# Fitting a minibinder to the surface of ALG13

A binder for this site on ALG13, a subunit of UDP-N-acetylglucosamine transferase, faces several kinds of chemistry at once. Leucines, isoleucines and aromatic rings offer greasy surface, charged side chains lie beside them, and a glycine-rich stretch exposes polar backbone. The problem is to cover the hydrocarbon without stranding polar groups.

Target sequence: MRCFVTVGSTEFDALIRVVVERKFLESLKEIGITDLLIQMGKGKIELEKGNHYGININYYRYKDDILQDIAEADLVIGHAGAGTCLEVLRYKKPLVVVVNEELMNNHQWELADRLQELGHIFCTRPNDLAEVIKSPEIFKRRPFAGPDYSNLANIILRHIGIDI

Starting 77-residue minibinder: MTREERERRARIKRALPILEALHPHLVDIYDNPDRVEPPLSEQEKTMLLMLIGITRERIEDGRDGLEELEEIEAAES

Co-folded model of the target and the binder:
């Protein structure tokens, strides 16, 4: 199984540091993950590729097509970016969102809270991540996609002054 | 600037004003649910939050991209 960690294009070294620590890598091994791919964005931590504690680690900063990395993952651990959340949920992948308490705005907090409350994701802090991923509940998410957003689209169009 | 950089600038210049005009409407709808008819479902509210986040992210990326391209053009003069 493969885990994909992504911070998008942001700097989130608090997460990157945790995901390369022995405690976390041993937790990945316990749940049957063998491969860890890290998109580190603008992070400044120096990473080493190769096998660490039974996990094959690879990383990159930027890639034109991260959608394949999402599609190939069995678990995604992501920052609270709305685009990242939507793409992972659209691919029906288990998602653990790790909050950056220093940088998240009110709507990002509210989105993460709502997605967790509705059963779509798990939301945690970096220091709790190794324990959270050991819960079998991270693989028992509710599907996100709704069948019809036409009412929302009409409300938006009406609000901007386009009569339908 | 390269052809690719000029094309990127043109795409950003077309998209950014649209996103900047749209984003406050999305926020206003979300923040004023009593003015919305029919009321949004929980799933619709969640999608609206995603749209708010995505448009914000694209605006920030577009502004950063224009700043980078301006620096490149200035360095060529």
């Amino acid at each position: 199984m493969r885990c994909f960690v992504t911070v998008g294009s942001t700097e989130f070294d608090a997460l990157i540091r945790v995901v390369v620590e022995r405690k976390f890598l041993e937790s990945l091994k316990e749940i049957g993950i063998t491969d860890l791919l890290i998109q580190m964005g603008k992070g400044k931590i120096e990473l080493e590729k190769g096998n660490h504690y039974g996990i094959n680690i690879n990383y990159y900063r930027y890639k034109d097509d991260i959608l394949q990395d999402i599609a190939e993952a069995d678990l995604v651990i992501g920052h609270a970016g709305a685009g990242t959340c939507l793409e992972v949920l659209r691919y029906k992948k288990p998602l653990v969102v790790v909050v950056n308490e220093e940088l998240m705005n009110n709507h990002q907090w509210e989105l993460a809270d709502r997605l967790q409350e509705l059963g779509h994701i798990f939301c945690t802090r970096p220091n709790d991540l190794a324990e959270v991923i050991k819960s079998p509940e991270i693989f028992k998410r509710r599907p996100f996609a709704g069948p019809d957003y036409s009412n929302l689209a009409n409300i938006i169009l009406r609000h901007i002054g386009i009569d339908i | 600037m390269t052809r690719e950089e000029r094309e990127r600038r043109a795409r950003i210049k077309r998209a950014l004003p649209i996103l900047e005009a749209l984003h406050p409407h999305l926020v206003d709808i979300y923040d004023n649910p009593d003015r919305v008819e029919p009321p949004l479902s929980e799933q619709e509210k969640t999608m609206l939050l995603m749209l708010i986040g995505i448009t914000r992210e694209r605006i920030e990326d577009g502004r950063d991209g224009l700043e980078e391209l301006e620096e490149i053009e200035a360095a060529e003069s």

All structures and binding effects here were computed by prediction, and none was measured in a laboratory. Every mutation was in the binder, and each mutant was made from, and compared with, the best design so far.

## The second helix and its surroundings

The first mutant had proline in place of Leu49 and glutamine in place of Glu57, and was expected to reduce affinity sharply. Leu49 had rested against the target's His107, Glu110 and Leu111, while Glu57 hydrogen-bonded to the backbone of its Ala82 and Gly83. The mutant could not be docked reliably. Proline may have disrupted the helix, though glutamine's share was unknown.

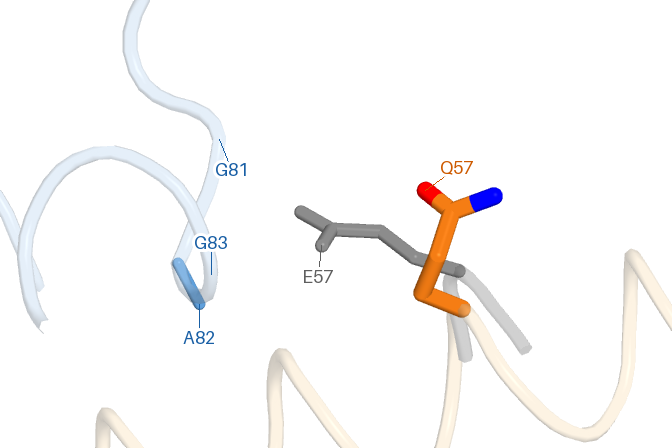
Glutamine in place of Glu57 near the target's Gly81, Ala82 and Gly83, with the old side chain gray, the new one orange and target residues blue. Dashes in these pictures mark polar contacts in a single prediction; the discussion ignores those that don't recur across predictions.

Histidine in place of Tyr30, with glutamate in place of Gln43, was expected to enhance affinity. On the first helix, His30 preserved the hydrogen bond to the target's Glu110. On the second, Gln43 had only grazed the target, whereas Glu43 formed a salt bridge with its Arg142 and lay against Pro147. That charge pairing plausibly helped, and both mutations were carried forward.

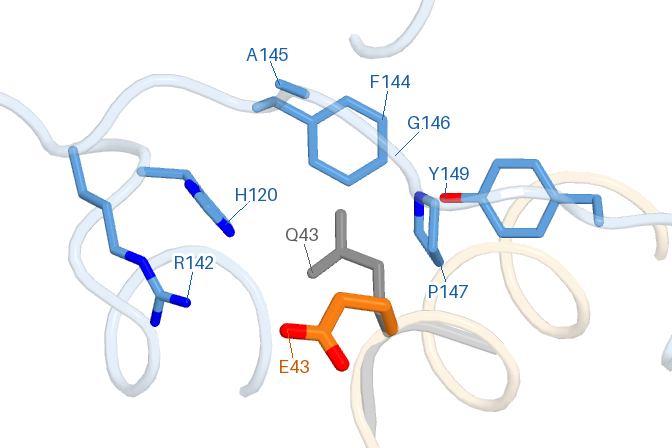
Glutamate in place of Gln43, with the target's Arg142, Phe144 and Pro147.

Leucine in place of Met50 and asparagine in place of Leu51 left predicted affinity about the same, and were not kept. Met50 had occupied a hydrophobic patch formed by the target's Leu86, Leu111, Leu115 and Phe144. Leucine, similarly greasy, traded Leu115 for Ala82. Position 51 had little contact to lose.

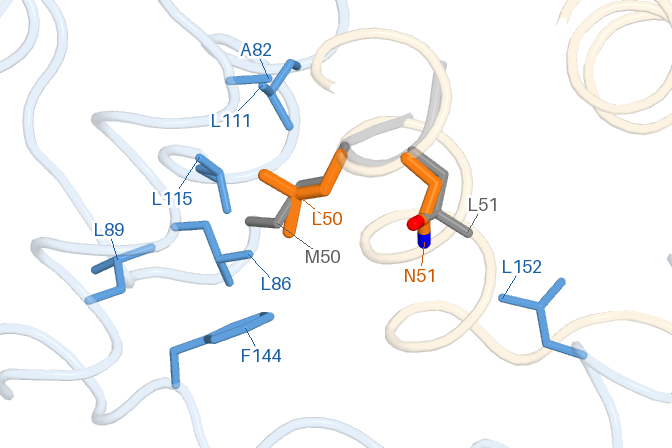
Leucine in place of Met50 and asparagine in place of Leu51, with the target's Leu86, Leu111, Phe144 and Leu152.

## The connecting loop and the hydrophobic patch

No appreciable change in affinity was expected from tyrosine in place of Leu26 and isoleucine in place of Glu37, so neither was retained. Tyr26 still leaned on the target's Ile156. Loop residue 37 bonded to the target's Arg158 through its own backbone, which isoleucine could do equally well.

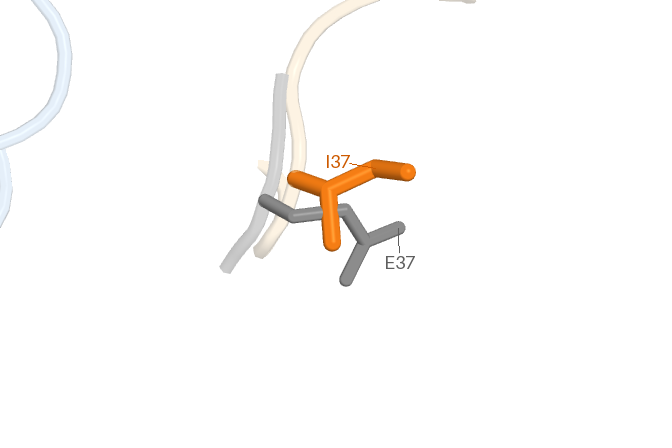
Isoleucine in place of Glu37, with no target residue near enough to draw.

A mutant with tyrosine in place of Glu37 and phenylalanine in place of Met50 was expected to enhance affinity. Tyr37 simply maintained the backbone bond. Phe50 held all of methionine's partners and added the target's Ala82 and Cys85, suggesting that a broad ring filled the patch better. This became the best design so far.

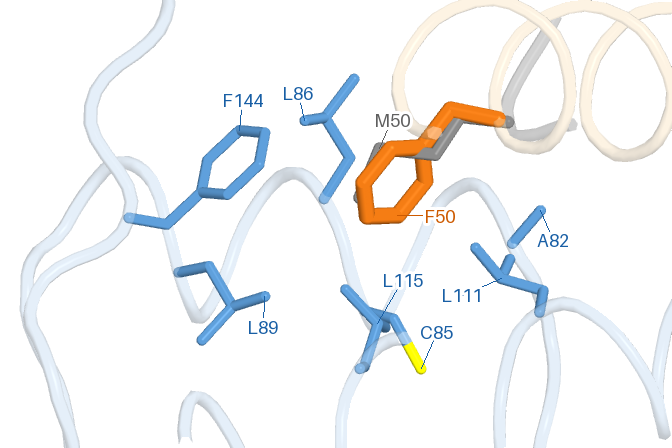
Phenylalanine in place of Met50 among the target's Ala82, Cys85, Leu86, Leu111, Leu115 and Phe144.

## Contacts along both helices

Tyrosine in place of His25, paired with aspartate in place of Thr46, was expected to reduce affinity. Asp46 turned a hydrogen bond with the target's Arg114 into a salt bridge. Tyr25, however, lost histidine's bond to the backbone of the target's His159 and its contact with Ile160. The binder shifted, and its Leu26 and Asp28 lost their partners, perhaps outweighing the new charge pair. The mutant was dropped.

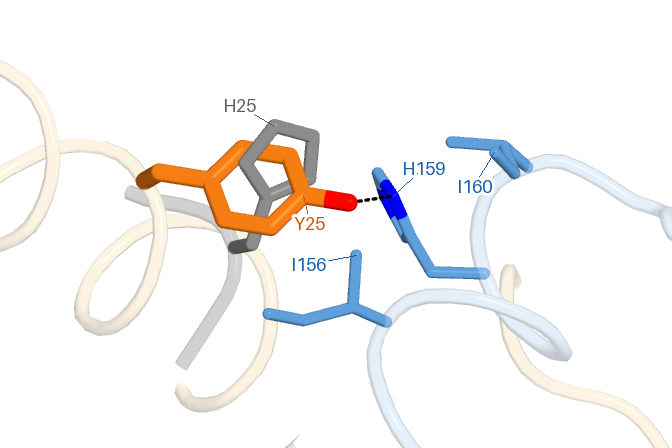
Tyrosine in place of His25 beside the target's Ile156, His159 and Ile160.

A large reduction in affinity was expected with methionine in place of Leu26 and tyrosine in place of Glu57, and both were discarded. Met26 still touched the target's Ile156, but Tyr57 gave up the bonds to Ala82 and Gly83 and merely brushed Ser9. Backbone NH groups at the start of a helix suit a carboxylate, making glutamate's removal the likelier cause.

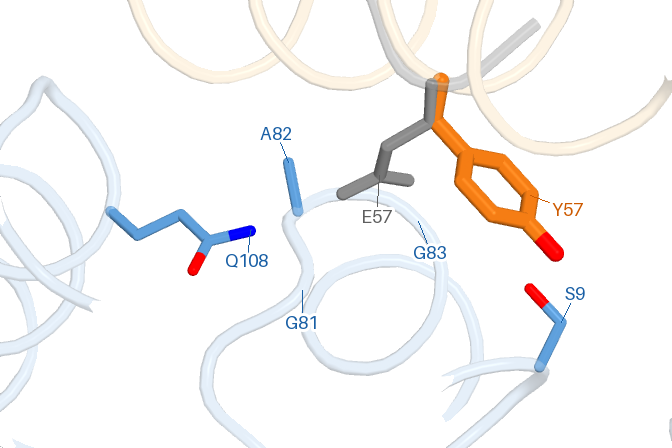
Tyrosine in place of Glu57, with the target's Ser9, Gly81, Ala82 and Gly83.

Tyrosine in place of Leu26, this time with methionine in place of Ile54, was expected to leave affinity essentially unchanged. Tyr26 again met the target's Ile156. Met54 kept isoleucine's contacts with Ala82 and Gly83 and also reached Leu86, to no evident benefit. Neither mutation was adopted.

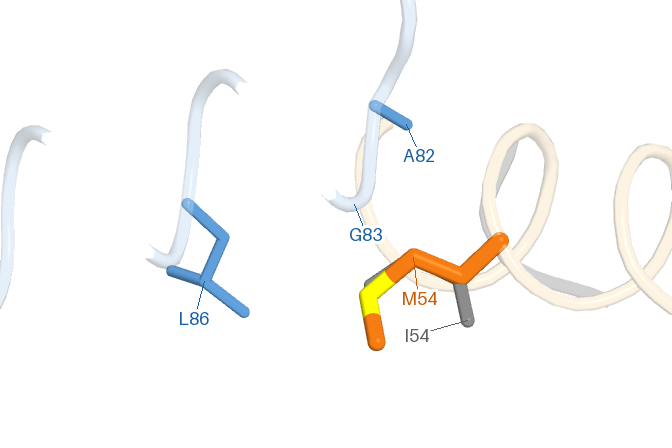
Methionine in place of Ile54 near the target's Ala82, Gly83 and Leu86.

With tyrosine in place of Leu48 and aspartate in place of Glu57, affinity was expected to fall. Leu48 had hardly engaged the target, while Tyr48 covered its Leu152 and Ile156 and bonded to Leu152's backbone. Asp57 kept the negative charge but lost both backbone bonds, probably because it was one carbon too short. The pair was set aside.

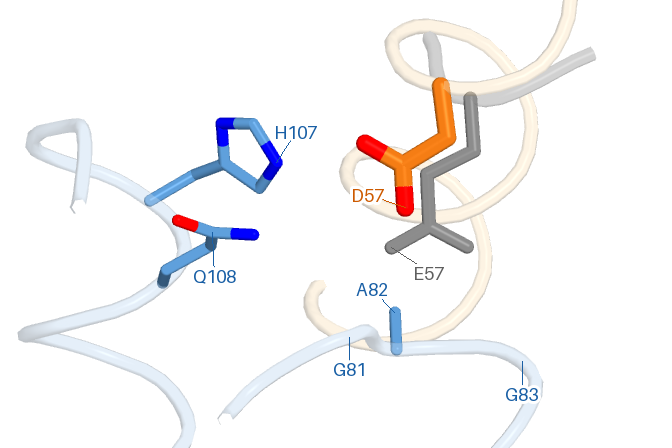
Aspartate in place of Glu57, with the target's Gly81, Ala82 and Gly83.

## The loop and its flanks

Leucine in place of Tyr37 and glutamine in place of Glu42 made little difference to expected affinity and were not kept. The backbone bond at position 37 survived. Gln42 lost a salt bridge and a backbone bond to the target's Arg114, so these appeared dispensable, possibly because water competes well for such polar groups.

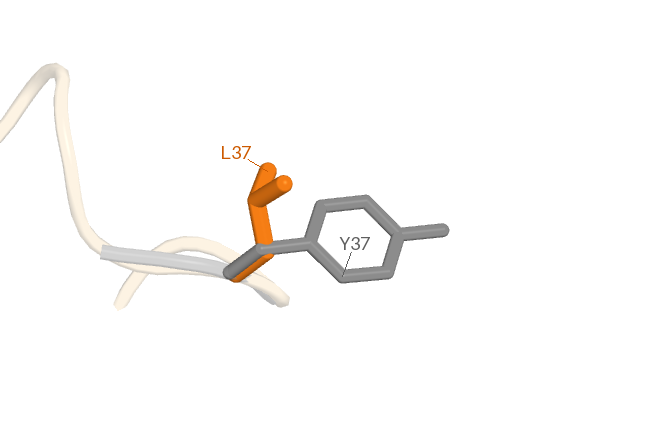
Leucine in place of Tyr37, with no target residue within drawing range.

Arginine in place of Ile29, together with histidine in place of Tyr37, was expected to reduce affinity greatly. Ile29 had nestled against the target's Ile155, Ile156 and His159, a largely nonpolar surface where Arg29 found no lasting contact. The binder's His25 also lost contacts, and His37 exchanged the Arg158 bond for a contact with Ile155. Losing the isoleucine seemed the likelier problem, and the mutant went no further.

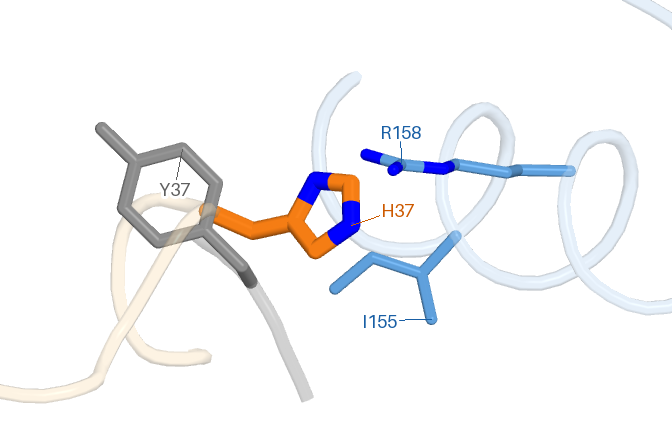
Histidine in place of Tyr37 near the target's Ile155 and Arg158.

Expected affinity held roughly steady with glutamate in place of His30 and glutamine in place of Tyr37. Gln37 retained the backbone bond. Glu30 replaced a hydrogen bond to the target's Glu110 with a close approach of like charges, and the contacts did not explain why this was tolerated. The best design so far stayed in place.

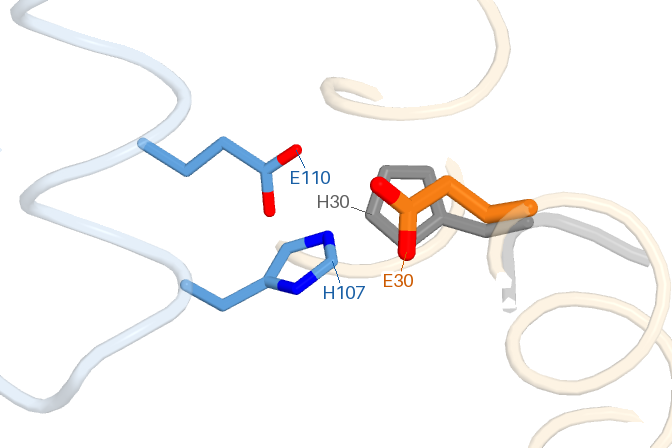
Glutamate in place of His30 beside the target's His107 and Glu110.

## The target's last helix

Valine in place of Leu48 and arginine in place of Glu67 were expected to enhance affinity, and both were carried forward. Val48, like leucine, only skimmed the target's Leu152, and position 67 had no regular partner before or after. Elsewhere, the binder's Pro38 and Leu40 took over the target's Ile155 from Ile29 and Val36, Met47 reached Pro147, and Tyr37 lost its backbone bond. Any benefit was presumably indirect.

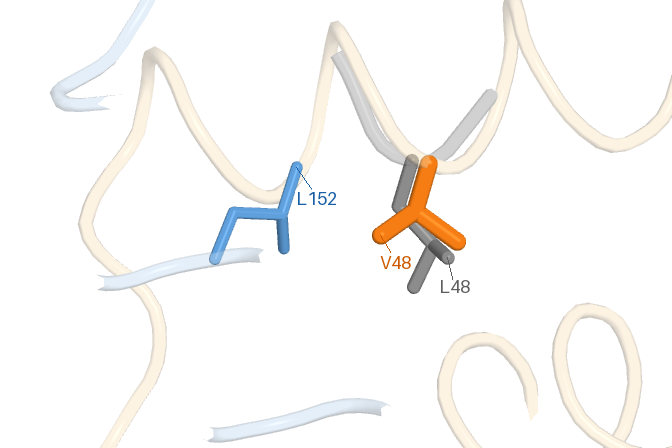
Valine in place of Leu48 near the target's Leu152.

Glycine in place of Ile29 and asparagine in place of Asp61 were expected to reduce affinity substantially, and were rejected. Position 61 still barely reached the target's Ser9. Glycine, with no side chain and a poor tendency to form helices, lost the contacts with Ile156 and His159. The binder moved, and its His25 and Leu26 lost their packing too, suggesting that Ile29 had anchored the first helix.

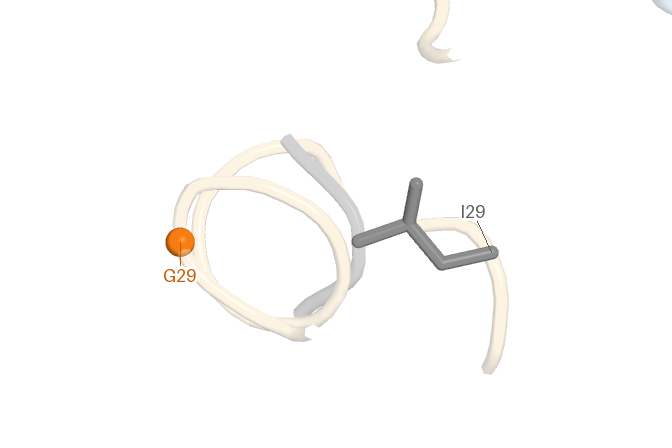
Glycine in place of Ile29, with the old binder laid onto the new pose and no target residue close enough to draw.

Threonine in place of Val36, combined with lysine in place of Met47, was expected to reduce affinity steeply. Thr36 made somewhat firmer contact with the target's Ile155. Met47 had spanned its Phe144, Pro147, Tyr149 and Leu152, but lysine kept only Tyr149 and bonded to Asp148's backbone. A charged tip probably suited this greasy surface poorly, and neither mutation was kept.

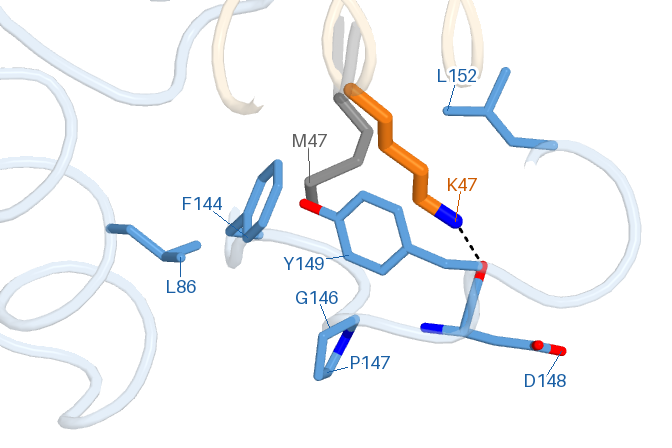
Lysine in place of Met47, with the target's Phe144, Pro147, Asp148, Tyr149 and Leu152.

## The patch around the target's Leu86 and Phe144

For histidine in place of Leu40 and proline in place of Phe50, a severe drop in affinity was expected, and the pair was discarded. No trustworthy binding arrangement emerged. Leu40 had covered the target's Ile155, and Phe50 the hydrophobic patch. Proline both removed the ring and took away a helical hydrogen bond donor, a plausible source of trouble.

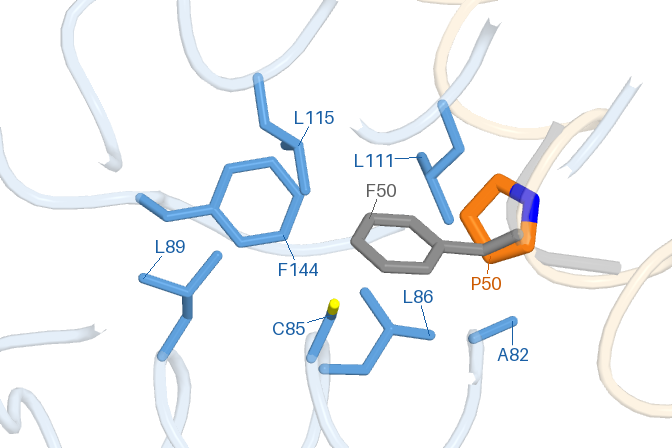
Proline in place of Phe50, with the target's Cys85, Leu86, Leu111 and Phe144.

Leucine in place of Glu43 and isoleucine in place of Phe50 were expected to reduce affinity, and were not retained. Leu43 spread along the target from Phe144 to Pro147, more widely than glutamate had. Ile50 kept Leu86, Leu111 and Phe144 but lost Ala82, Cys85 and Leu115, so it may have left the patch underfilled.

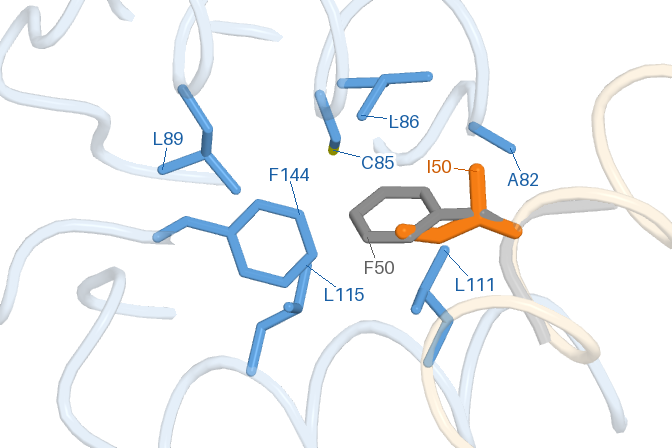
Isoleucine in place of Phe50 among the target's Ala82, Cys85, Leu86, Leu111, Leu115 and Phe144.

## The whole interface

The best design overall carried His30, Tyr37, Glu43, Val48, Phe50 and Arg67. It had a confidently modelled interface and was expected to enhance affinity greatly over the starting binder.

Final sequence: MTREERERRARIKRALPILEALHPHLVDIHDNPDRVYPPLSEEEKTMVLFLIGITRERIEDGRDGLRELEEIEAAES

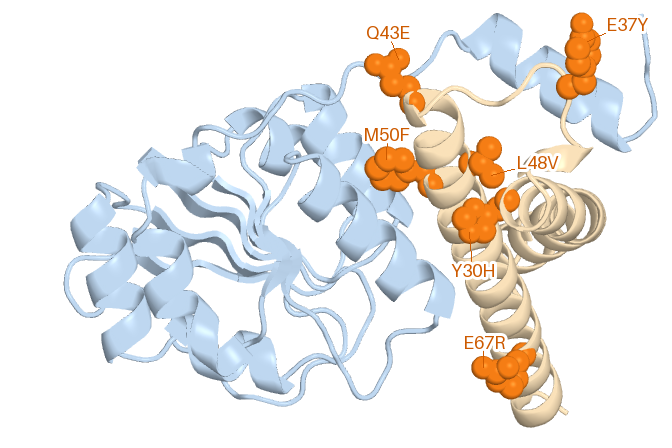
The final complex, with the target pale blue, the binder pale orange and side chains that differ from the start as orange spheres.

Because mutations came in pairs, each position's role remains an inference. The predictions favor three hydrophobic anchors on the binder: phenylalanine at 50 against the target's Leu86, Leu111 and Phe144, methionine at 47 against its Tyr149 and Leu152, and isoleucine at 29 against its Ile156 and His159. They also favor glutamate at 57, long enough to reach the backbone of the target's Ala82 and Gly83. Histidine at 25 and glutamate at 43 look worth keeping, although the latter's salt bridge was absent from the final model.

Binder positions 26, 30, 37, 42 and 54 appear more forgiving. The predictions argue against proline within the second helix, charge at 29 or 47, glycine at 29, and giving up the glutamate at 57.